# A minibinder against a Marinobacter dioxygenase domain protein

The target is the prolyl 4-hydroxylase alpha subunit Fe(2+) 2OG dioxygenase domain-containing protein from Marinobacter.

Target sequence: MPANVKTRILFRSKRLNLYLVRYPEGHKVGPHLDMTSEGRLYKLNCVLVKPKAGGEFICEKNIFNLFGRVYLFRPDLYQHRVSKIERGNRWLLSFALNTSGNVPLAQ

Starting binder: EELEDEELSPQQRFVRHLKKELKGKSKKEIAEIIIKILRKLIIQAISGNGYFSFKGHSYRFNFNNLSEEDKKDLMDIVQ

Computed backbone of the complex, before any changes:
């Protein structure tokens, strides 16, 4: 069986969710926008463990990006993706906010 | 450790010190530490500063088109 993405909700509220996510080798996220029915979405991601190869976050525009390890962006405005993890795992701490209070699940 | 902080790249130095800070911590404690770091980054970005201080070192980061709407949203979040 291929390894699965593991997600743990560390904190959940009306406007804010904090997730710890492990992405296995072979995983990728194609280009997309995160959809919301109302409000504005922000994501602040911290890559706790980088894979040895691949698994790079690529976004049309970031508000800021520190070494590809800590980045803040508008997932509802700018297309973004994560390249295939060729070797290793990717551990991500993801802080998601919706200004209207309906935060979607992290990917 | 065998290398001094000044011999490391900024990324290597940040990661080394972050790992030291997180070592031996519970998942809850790790979340608290990371949230504190993220708040500092957001506040610096809102203030227009391209620098982030962590464990006695300053790191430069790039701002990209932080609109007044973004500043207001992010300020509300960190308060």
């Amino acid at each position: 069986m291929p390894a699965n993405v593991k997600t743990r909700i560390l904190f959940r509220s009306k406007r804010l969710n904090l997730y710890l996510v492990r992405y296995p080798e072979g995983h990728k996220v194609g280009p997309h926008l995160d959809m919301t029915s109302e409000g504005r979405l922000y994501k602040l991601n911290c890559v706790l463990v980088k894979p040895k190869a691949g698994g790079e976050f690529i976004c049309e525009k970031n508000i800021f990006n520190l070494f590809g390890r800590v980045y803040l962006f508008r997932p509802d405005l700018y297309q973004h993706r994560v390249s295939k993890i060729e070797r290793g795992n990717r551990w991500l701490l993801s802080f998601a906010l919706n200004t209207s209070g309906n935060v979607p699940l992290a990917q | 450790e065998e290398l001094e902080d000044e011999e490391l790249s900024p990324q290597q130095r940040f990661v080394r010190h972050l790992k030291k800070e997180l070592k031996g911590k519970s998942k809850k404690e790790i979340a608290e530490i990371i949230i504190k770091i993220l708040r500092k980054l957001i506040i610096q970005a809102i203030s227009g500063n391209g620098y982030f201080s962590f464990k006695g070192h300053s790191y430069r980061f790039n701002f990209n088109n932080l609109s007044e709407e973004d500043k207001k949203d992010l300020m509300d979040i960190v308060q």

All structures and outcomes here are computed, not measured, with each effect inferred by comparing predicted interfaces.

## Helices 2 and 3 and the loop

How does the starting binder respond to Ile42Trp + Ile77Val?

It suffers a large predicted loss. Ile42 in helix 2 originally meets target Leu44, and Ile77 in helix 3 meets target Leu97, but the mutant cannot be placed reliably. Tryptophan may be too bulky, though the changes are not separated.

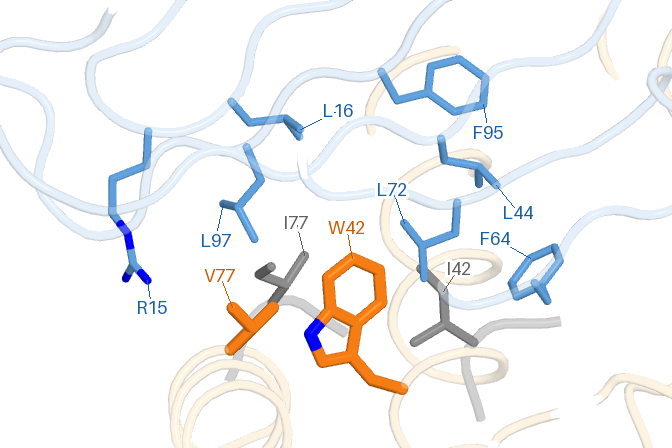
Ile42Trp + Ile77Val near target Leu44 and Leu97, with old side chains gray, new ones orange and target residues blue. Throughout, dashed lines are the polar contacts of just the one model drawn; some don't hold up in repeat predictions, and the text doesn't count them.

What does Phe63Trp do on its own?

The mutant comes out far behind the start in the prediction. Phe63, in the binder's loop, only grazes target Ile63, and tryptophan leaves no dependable model of the complex. So slight a contact does not explain the loss.

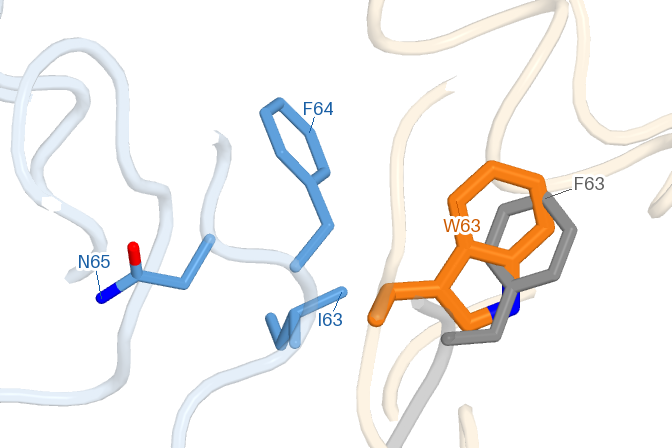
Phe63Trp beside target Ile63, Phe64 and Asn65.

How does Phe14Tyr + Lys27Arg + Ile42Ser compare with the start?

It underperforms greatly in silico, and its placement is uncertain. Binder Phe14 has no steady partner beforehand. Arginine keeps a positive charge where Lys27 lies near target Arg8, while serine removes the hydrophobic side chain facing target Leu44. Any of these changes could contribute.

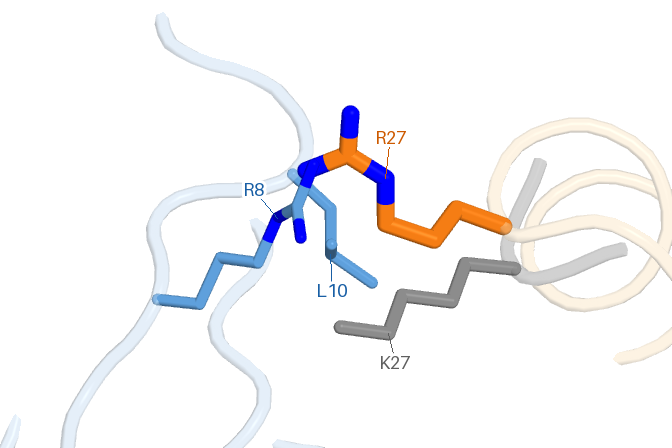
Lys27Arg, overlaid on the earlier pose, near target Arg8 and Leu10.

What follows from Ile34Ala in helix 2?

A large predicted gain makes this the running best. Isoleucine rests against target Leu93, whereas alanine meets Phe95. Helix 1 also engages: binder Gln11, Phe14 and Val15 pick up target Leu66, Val70 and Leu48, respectively, and binder Lys27 escapes the like charge of target Arg8. The smaller side chain probably lets both helices settle better.

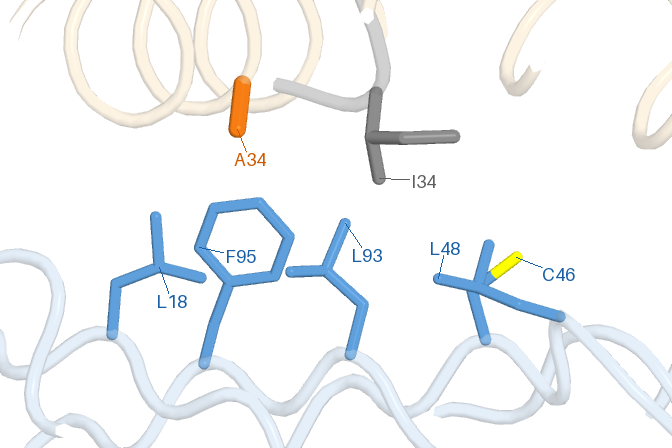
Ile34Ala among target Leu18, Leu93 and Phe95.

Where does Ala34Leu + Ile77Asp rank against the running best?

It falls far behind in the prediction, with no trustworthy arrangement. Leucine adds bulk where Ala34 meets target Phe95, and aspartate puts charge where Ile77 touches target Arg15, Leu97 and Thr99. Crowding and the cost of burying a charge are both plausible causes.

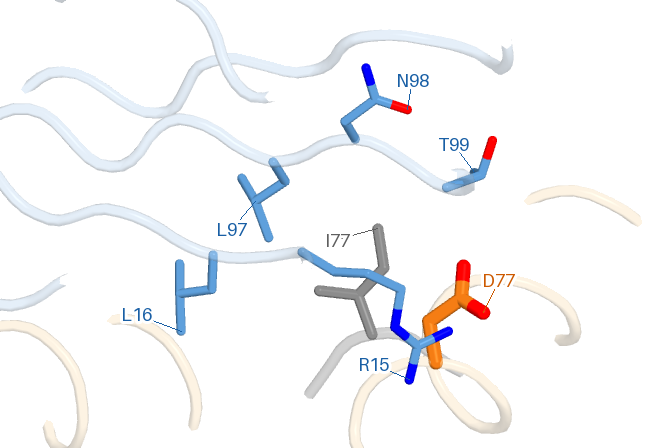
Ile77Asp, overlaid on the earlier pose, near target Arg15, Leu97 and Thr99.

What is the effect of Leu41Val in helix 2?

The predicted effect is negative. Both side chains touch target Leu44 and Phe64, so the contacts offer little explanation. The shorter valine may fill the space less well, and it is generally less suited to helices.

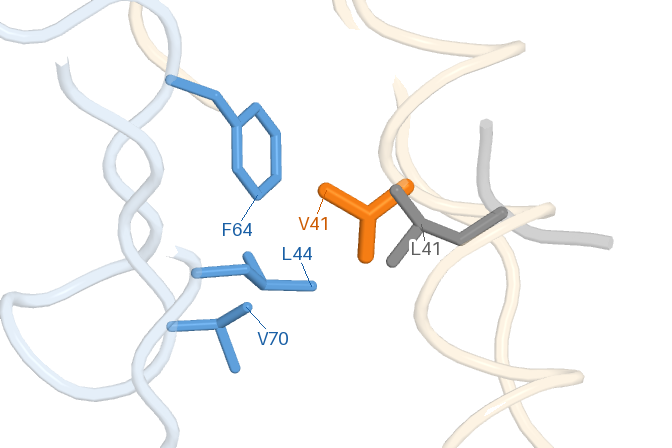
Leu41Val beside target Leu44, Phe64 and Val70.

## Helix 1 and the polar edges

How does Leu18Pro + Ala31Leu + Phe61Ile fare?

The predicted loss is large. Proline, which tends to disrupt helices, keeps target Leu48 but loses Cys46. Binder residue 31 shifts from target Leu10 to Phe11, and loop residue 61 keeps target Leu66 while losing Phe64 and Val70. Binder Gln11 also disengages, suggesting a disturbed helix 1.

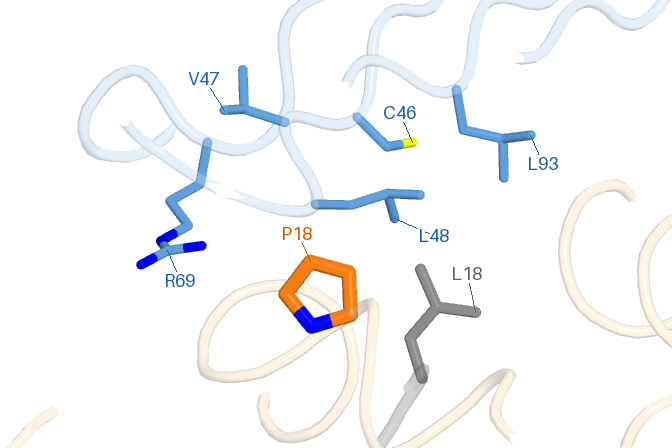
Leu18Pro near target Cys46 and Leu48.

What happens with Gln11Glu + Phe61Val?

The mutant comes out ahead in the prediction and becomes the running best. Gln11 lies against target Leu66, Phe67 and Arg69; glutamate gives up Leu66 but forms salt bridges with Lys50 and Arg69. Val61 retains only target Phe64. Charge pairing is an appealing explanation, although neither change is tested alone.

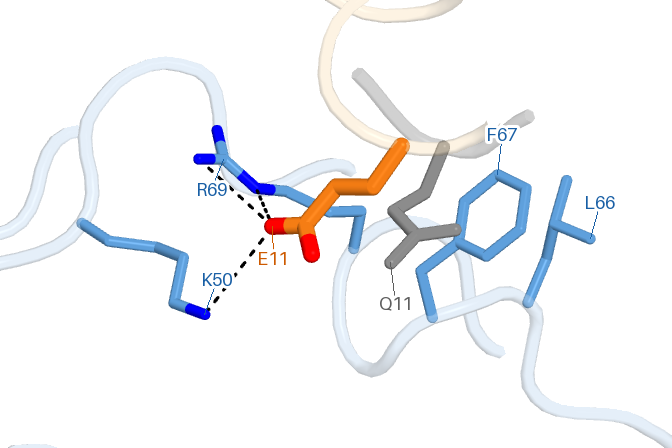
Gln11Glu near target Lys50, Phe67 and Arg69.

How does Asp73Leu in helix 3 compare?

It underperforms in silico. Aspartate forms a salt bridge with target Arg40 and a hydrogen bond with Tyr42. Leucine touches target Arg40 and Thr99 but can make neither bond. Binder Asp70 now pairs with that arginine, apparently without making up the difference.

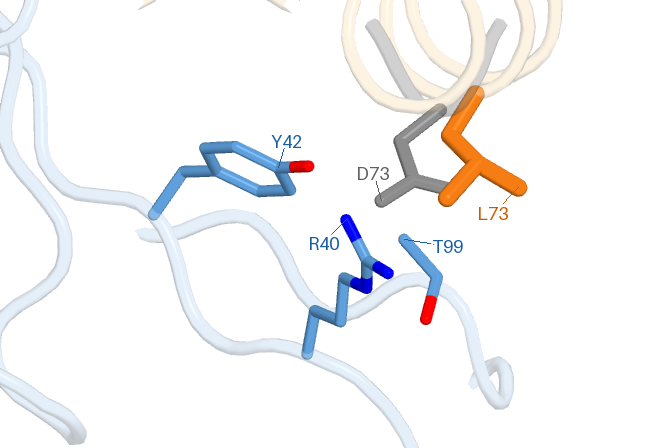
Asp73Leu beside target Arg40, Tyr42 and Thr99.

What comes of Val15Arg + Leu41Phe + Asn65Leu?

The predicted effect is strongly negative. Arg15 hydrogen-bonds to the backbone of target Leu48 but brings like charge to target Arg69, which valine simply touches. Phe41 keeps target Phe64 and adds Leu44. In the loop, Leu65 loses asparagine's contact with target Lys61 and its hydrogen bond to the target's Asn62 backbone. These polar costs may outweigh the added packing.

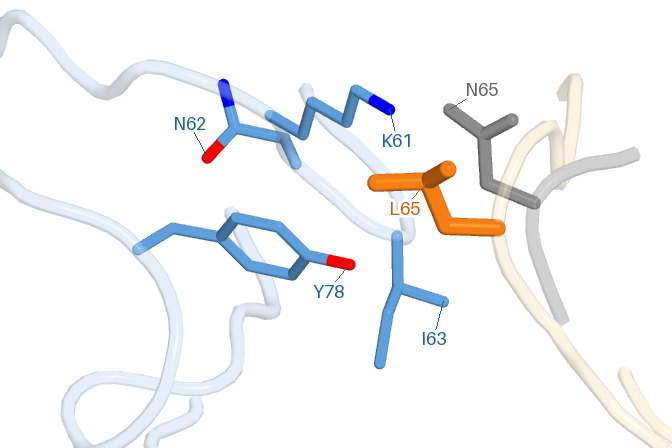
Asn65Leu near target Lys61, Asn62 and Ile63.

Where does Phe63Asp + Glu69Asp + Ile77Val land?

It lands far behind in the prediction. Asp63 puts a charge in place of a ring against target Phe64, and Asp69 keeps the salt bridge to target Arg40 but loses the packing. Val77 holds target Leu97 while releasing Arg15, Leu16 and Thr99. Charge beside a hydrophobic ring is a reasonable suspect.

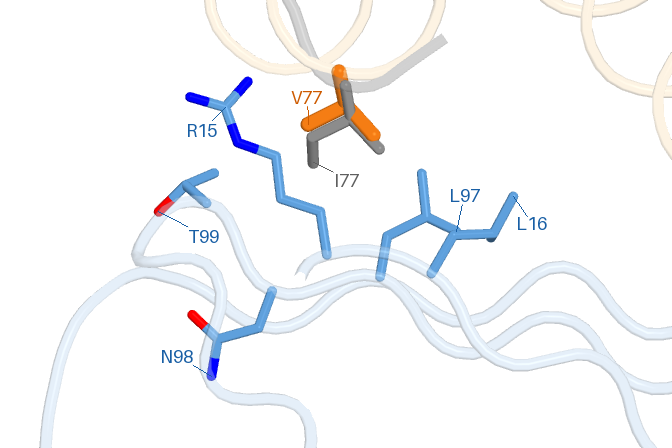
Ile77Val near target Arg15, Leu16, Leu97 and Thr99.

## The hydrophobic face of the target's strands

What does Ala31Leu do alone?

It brings a predicted loss. This helix 2 position trades target Leu10 for Phe11 and Leu18. Meanwhile, binder Ile35 loses target Phe11, and binder Lys27 loses its hydrogen bond to the backbone of target Ile9. Leucine seems to displace its neighbors.

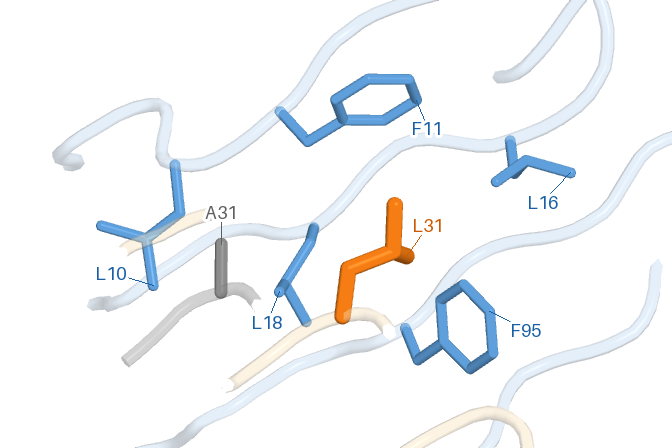
Ala31Leu among target Leu10, Phe11 and Leu18.

And what about Ala31Leu + Ala34Val + Ile77Val?

It comes out about level in the prediction, so the running best stays. Leu31 and Val34 both reach target Leu18 and Phe95, while Val77 keeps only target Leu97. Helix 1 gains contacts, but binder Leu38 loses target Phe95. The accompanying changes apparently offset Ala31Leu, suggesting that the room available depends on nearby side chains.

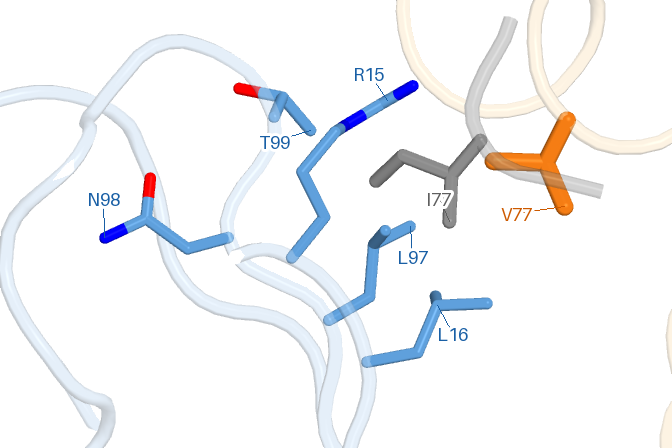
Ile77Val beside target Leu16, Leu97 and Thr99.

How does the loop change Phe63Thr perform?

The predicted effect is roughly neutral, and the change is not kept. Threonine lets go of target Phe64, while binder Ala45 picks it up and binder Ile42 meets target Leu44. An aromatic ring appears dispensable here.

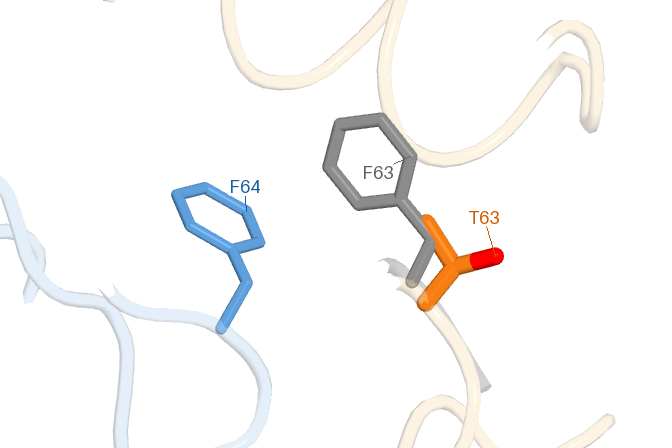
Phe63Thr near target Phe64.

What results from Tyr59Ile + Asp70Leu + Leu74Asn?

The result is a large predicted loss, without a reliable complex. Beforehand, Tyr59 in the binder's second strand leans on target Phe67, while binder Asp70 and Leu74 contact target Tyr42, the aspartate through a hydrogen bond. Reversing their polar and hydrophobic characters may spoil that fit, though losing Tyr59 could also matter.

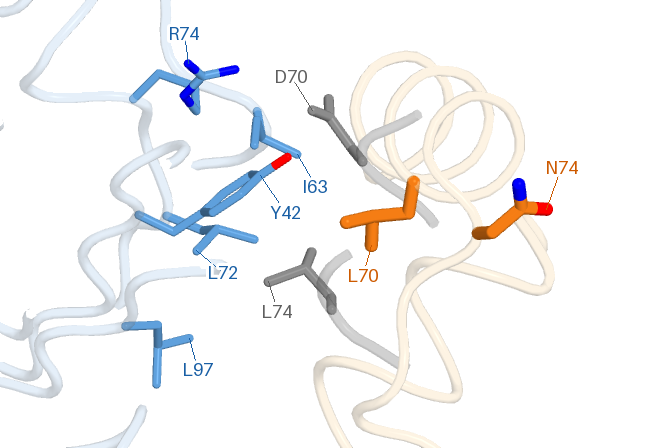
Asp70Leu + Leu74Asn, overlaid on the earlier pose, near target Tyr42, Leu72 and Arg74.

How does Phe14Trp + Ala34Ile + Leu38Met rank?

It underperforms in silico. Trp14 retains target Phe67 and Val70, and Met38 retains target Leu44 and Phe95. Ile34 reaches target Leu93 as well as Phe95, while binder Leu18, Lys27 and Ala31 lose contacts. Isoleucine may prop the helices away, consistent with the earlier Ile34Ala result.

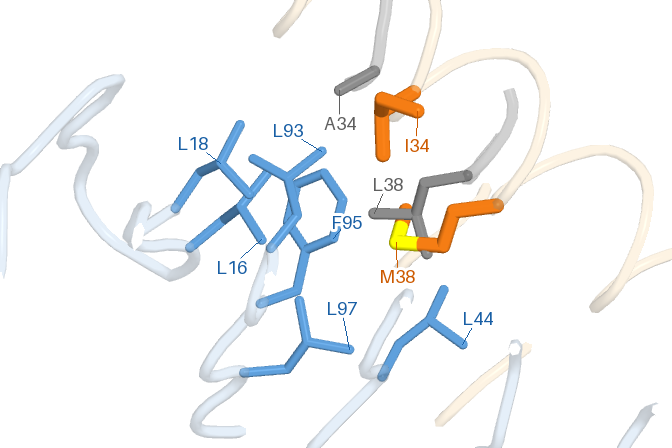
Ala34Ile + Leu38Met among target Leu44, Leu93 and Phe95.

What does Leu38Met + Phe63Ile + Leu66Ile yield?

It outperforms the running best in silico and replaces it. Flexible Met38 adds target Leu16 to Leu44 and Phe95. Binder Ile63 only brushes target Phe64, where phenylalanine sits against it, and binder Ile66 preserves the contact with target Ile63. Methionine's reach may help, but the gain belongs to the combination.

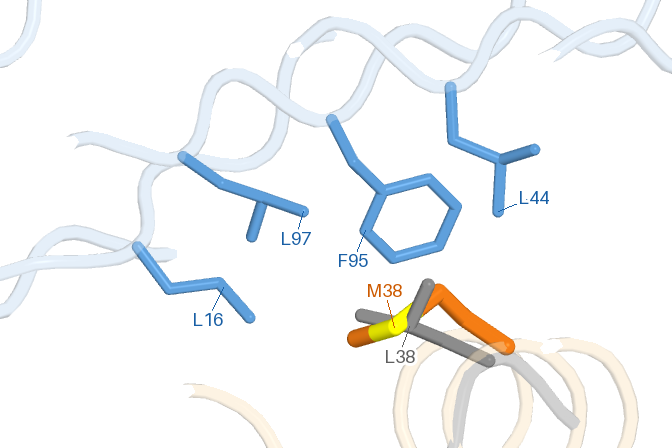
Leu38Met among target Leu16, Leu44 and Phe95.

## The whole interface

The overall best carries Gln11Glu + Ile34Ala + Leu38Met + Phe61Val + Phe63Ile + Leu66Ile. It comes out far ahead of the start in the prediction, with a confidently modelled interface.

Final binder: EELEDEELSPEQRFVRHLKKELKGKSKKEIAEIAIKIMRKLIIQAISGNGYFSFKGHSYRVNINNISEEDKKDLMDIVQ

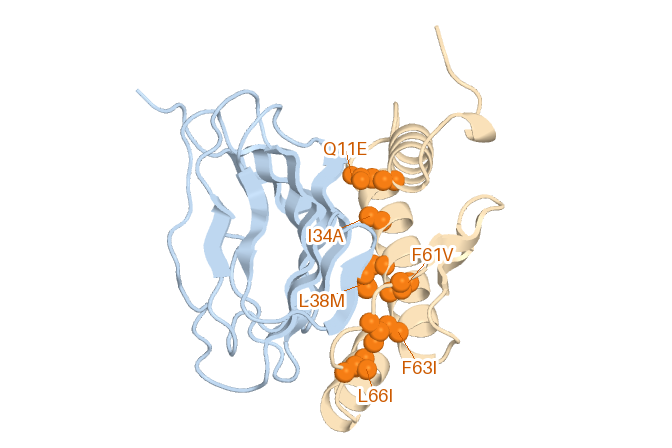
The final complex, with the target pale blue, the binder pale orange and side chains that differ from the start as orange spheres.

The predictions favor a hydrophobic center with carefully sized side chains. The clearest preference is alanine over isoleucine at binder position 34, facing target Phe95, although valine is tolerated in one combination. Ala31 suits target Leu10, Leu41 suits target Phe64, and methionine or leucine at 38 covers target Leu44 and Phe95. Binder Phe14 and Tyr59 supply rings around target Phe67, and a hydrophobic residue at 77 meets target Leu97.

At the edges, the favored designs offer acidic partners: Glu11 for target Lys50 and Arg69, and Glu69, Asp70 and Asp73 around target Arg40 and Tyr42.

Single changes argue against leucine at binder positions 31 and 73, valine at 41 and tryptophan at 63. With less certainty, since they appear only in combinations, the predictions also discourage proline in helix 1, positive charge beside target Arg69, and aspartate against target Phe64 or Leu97.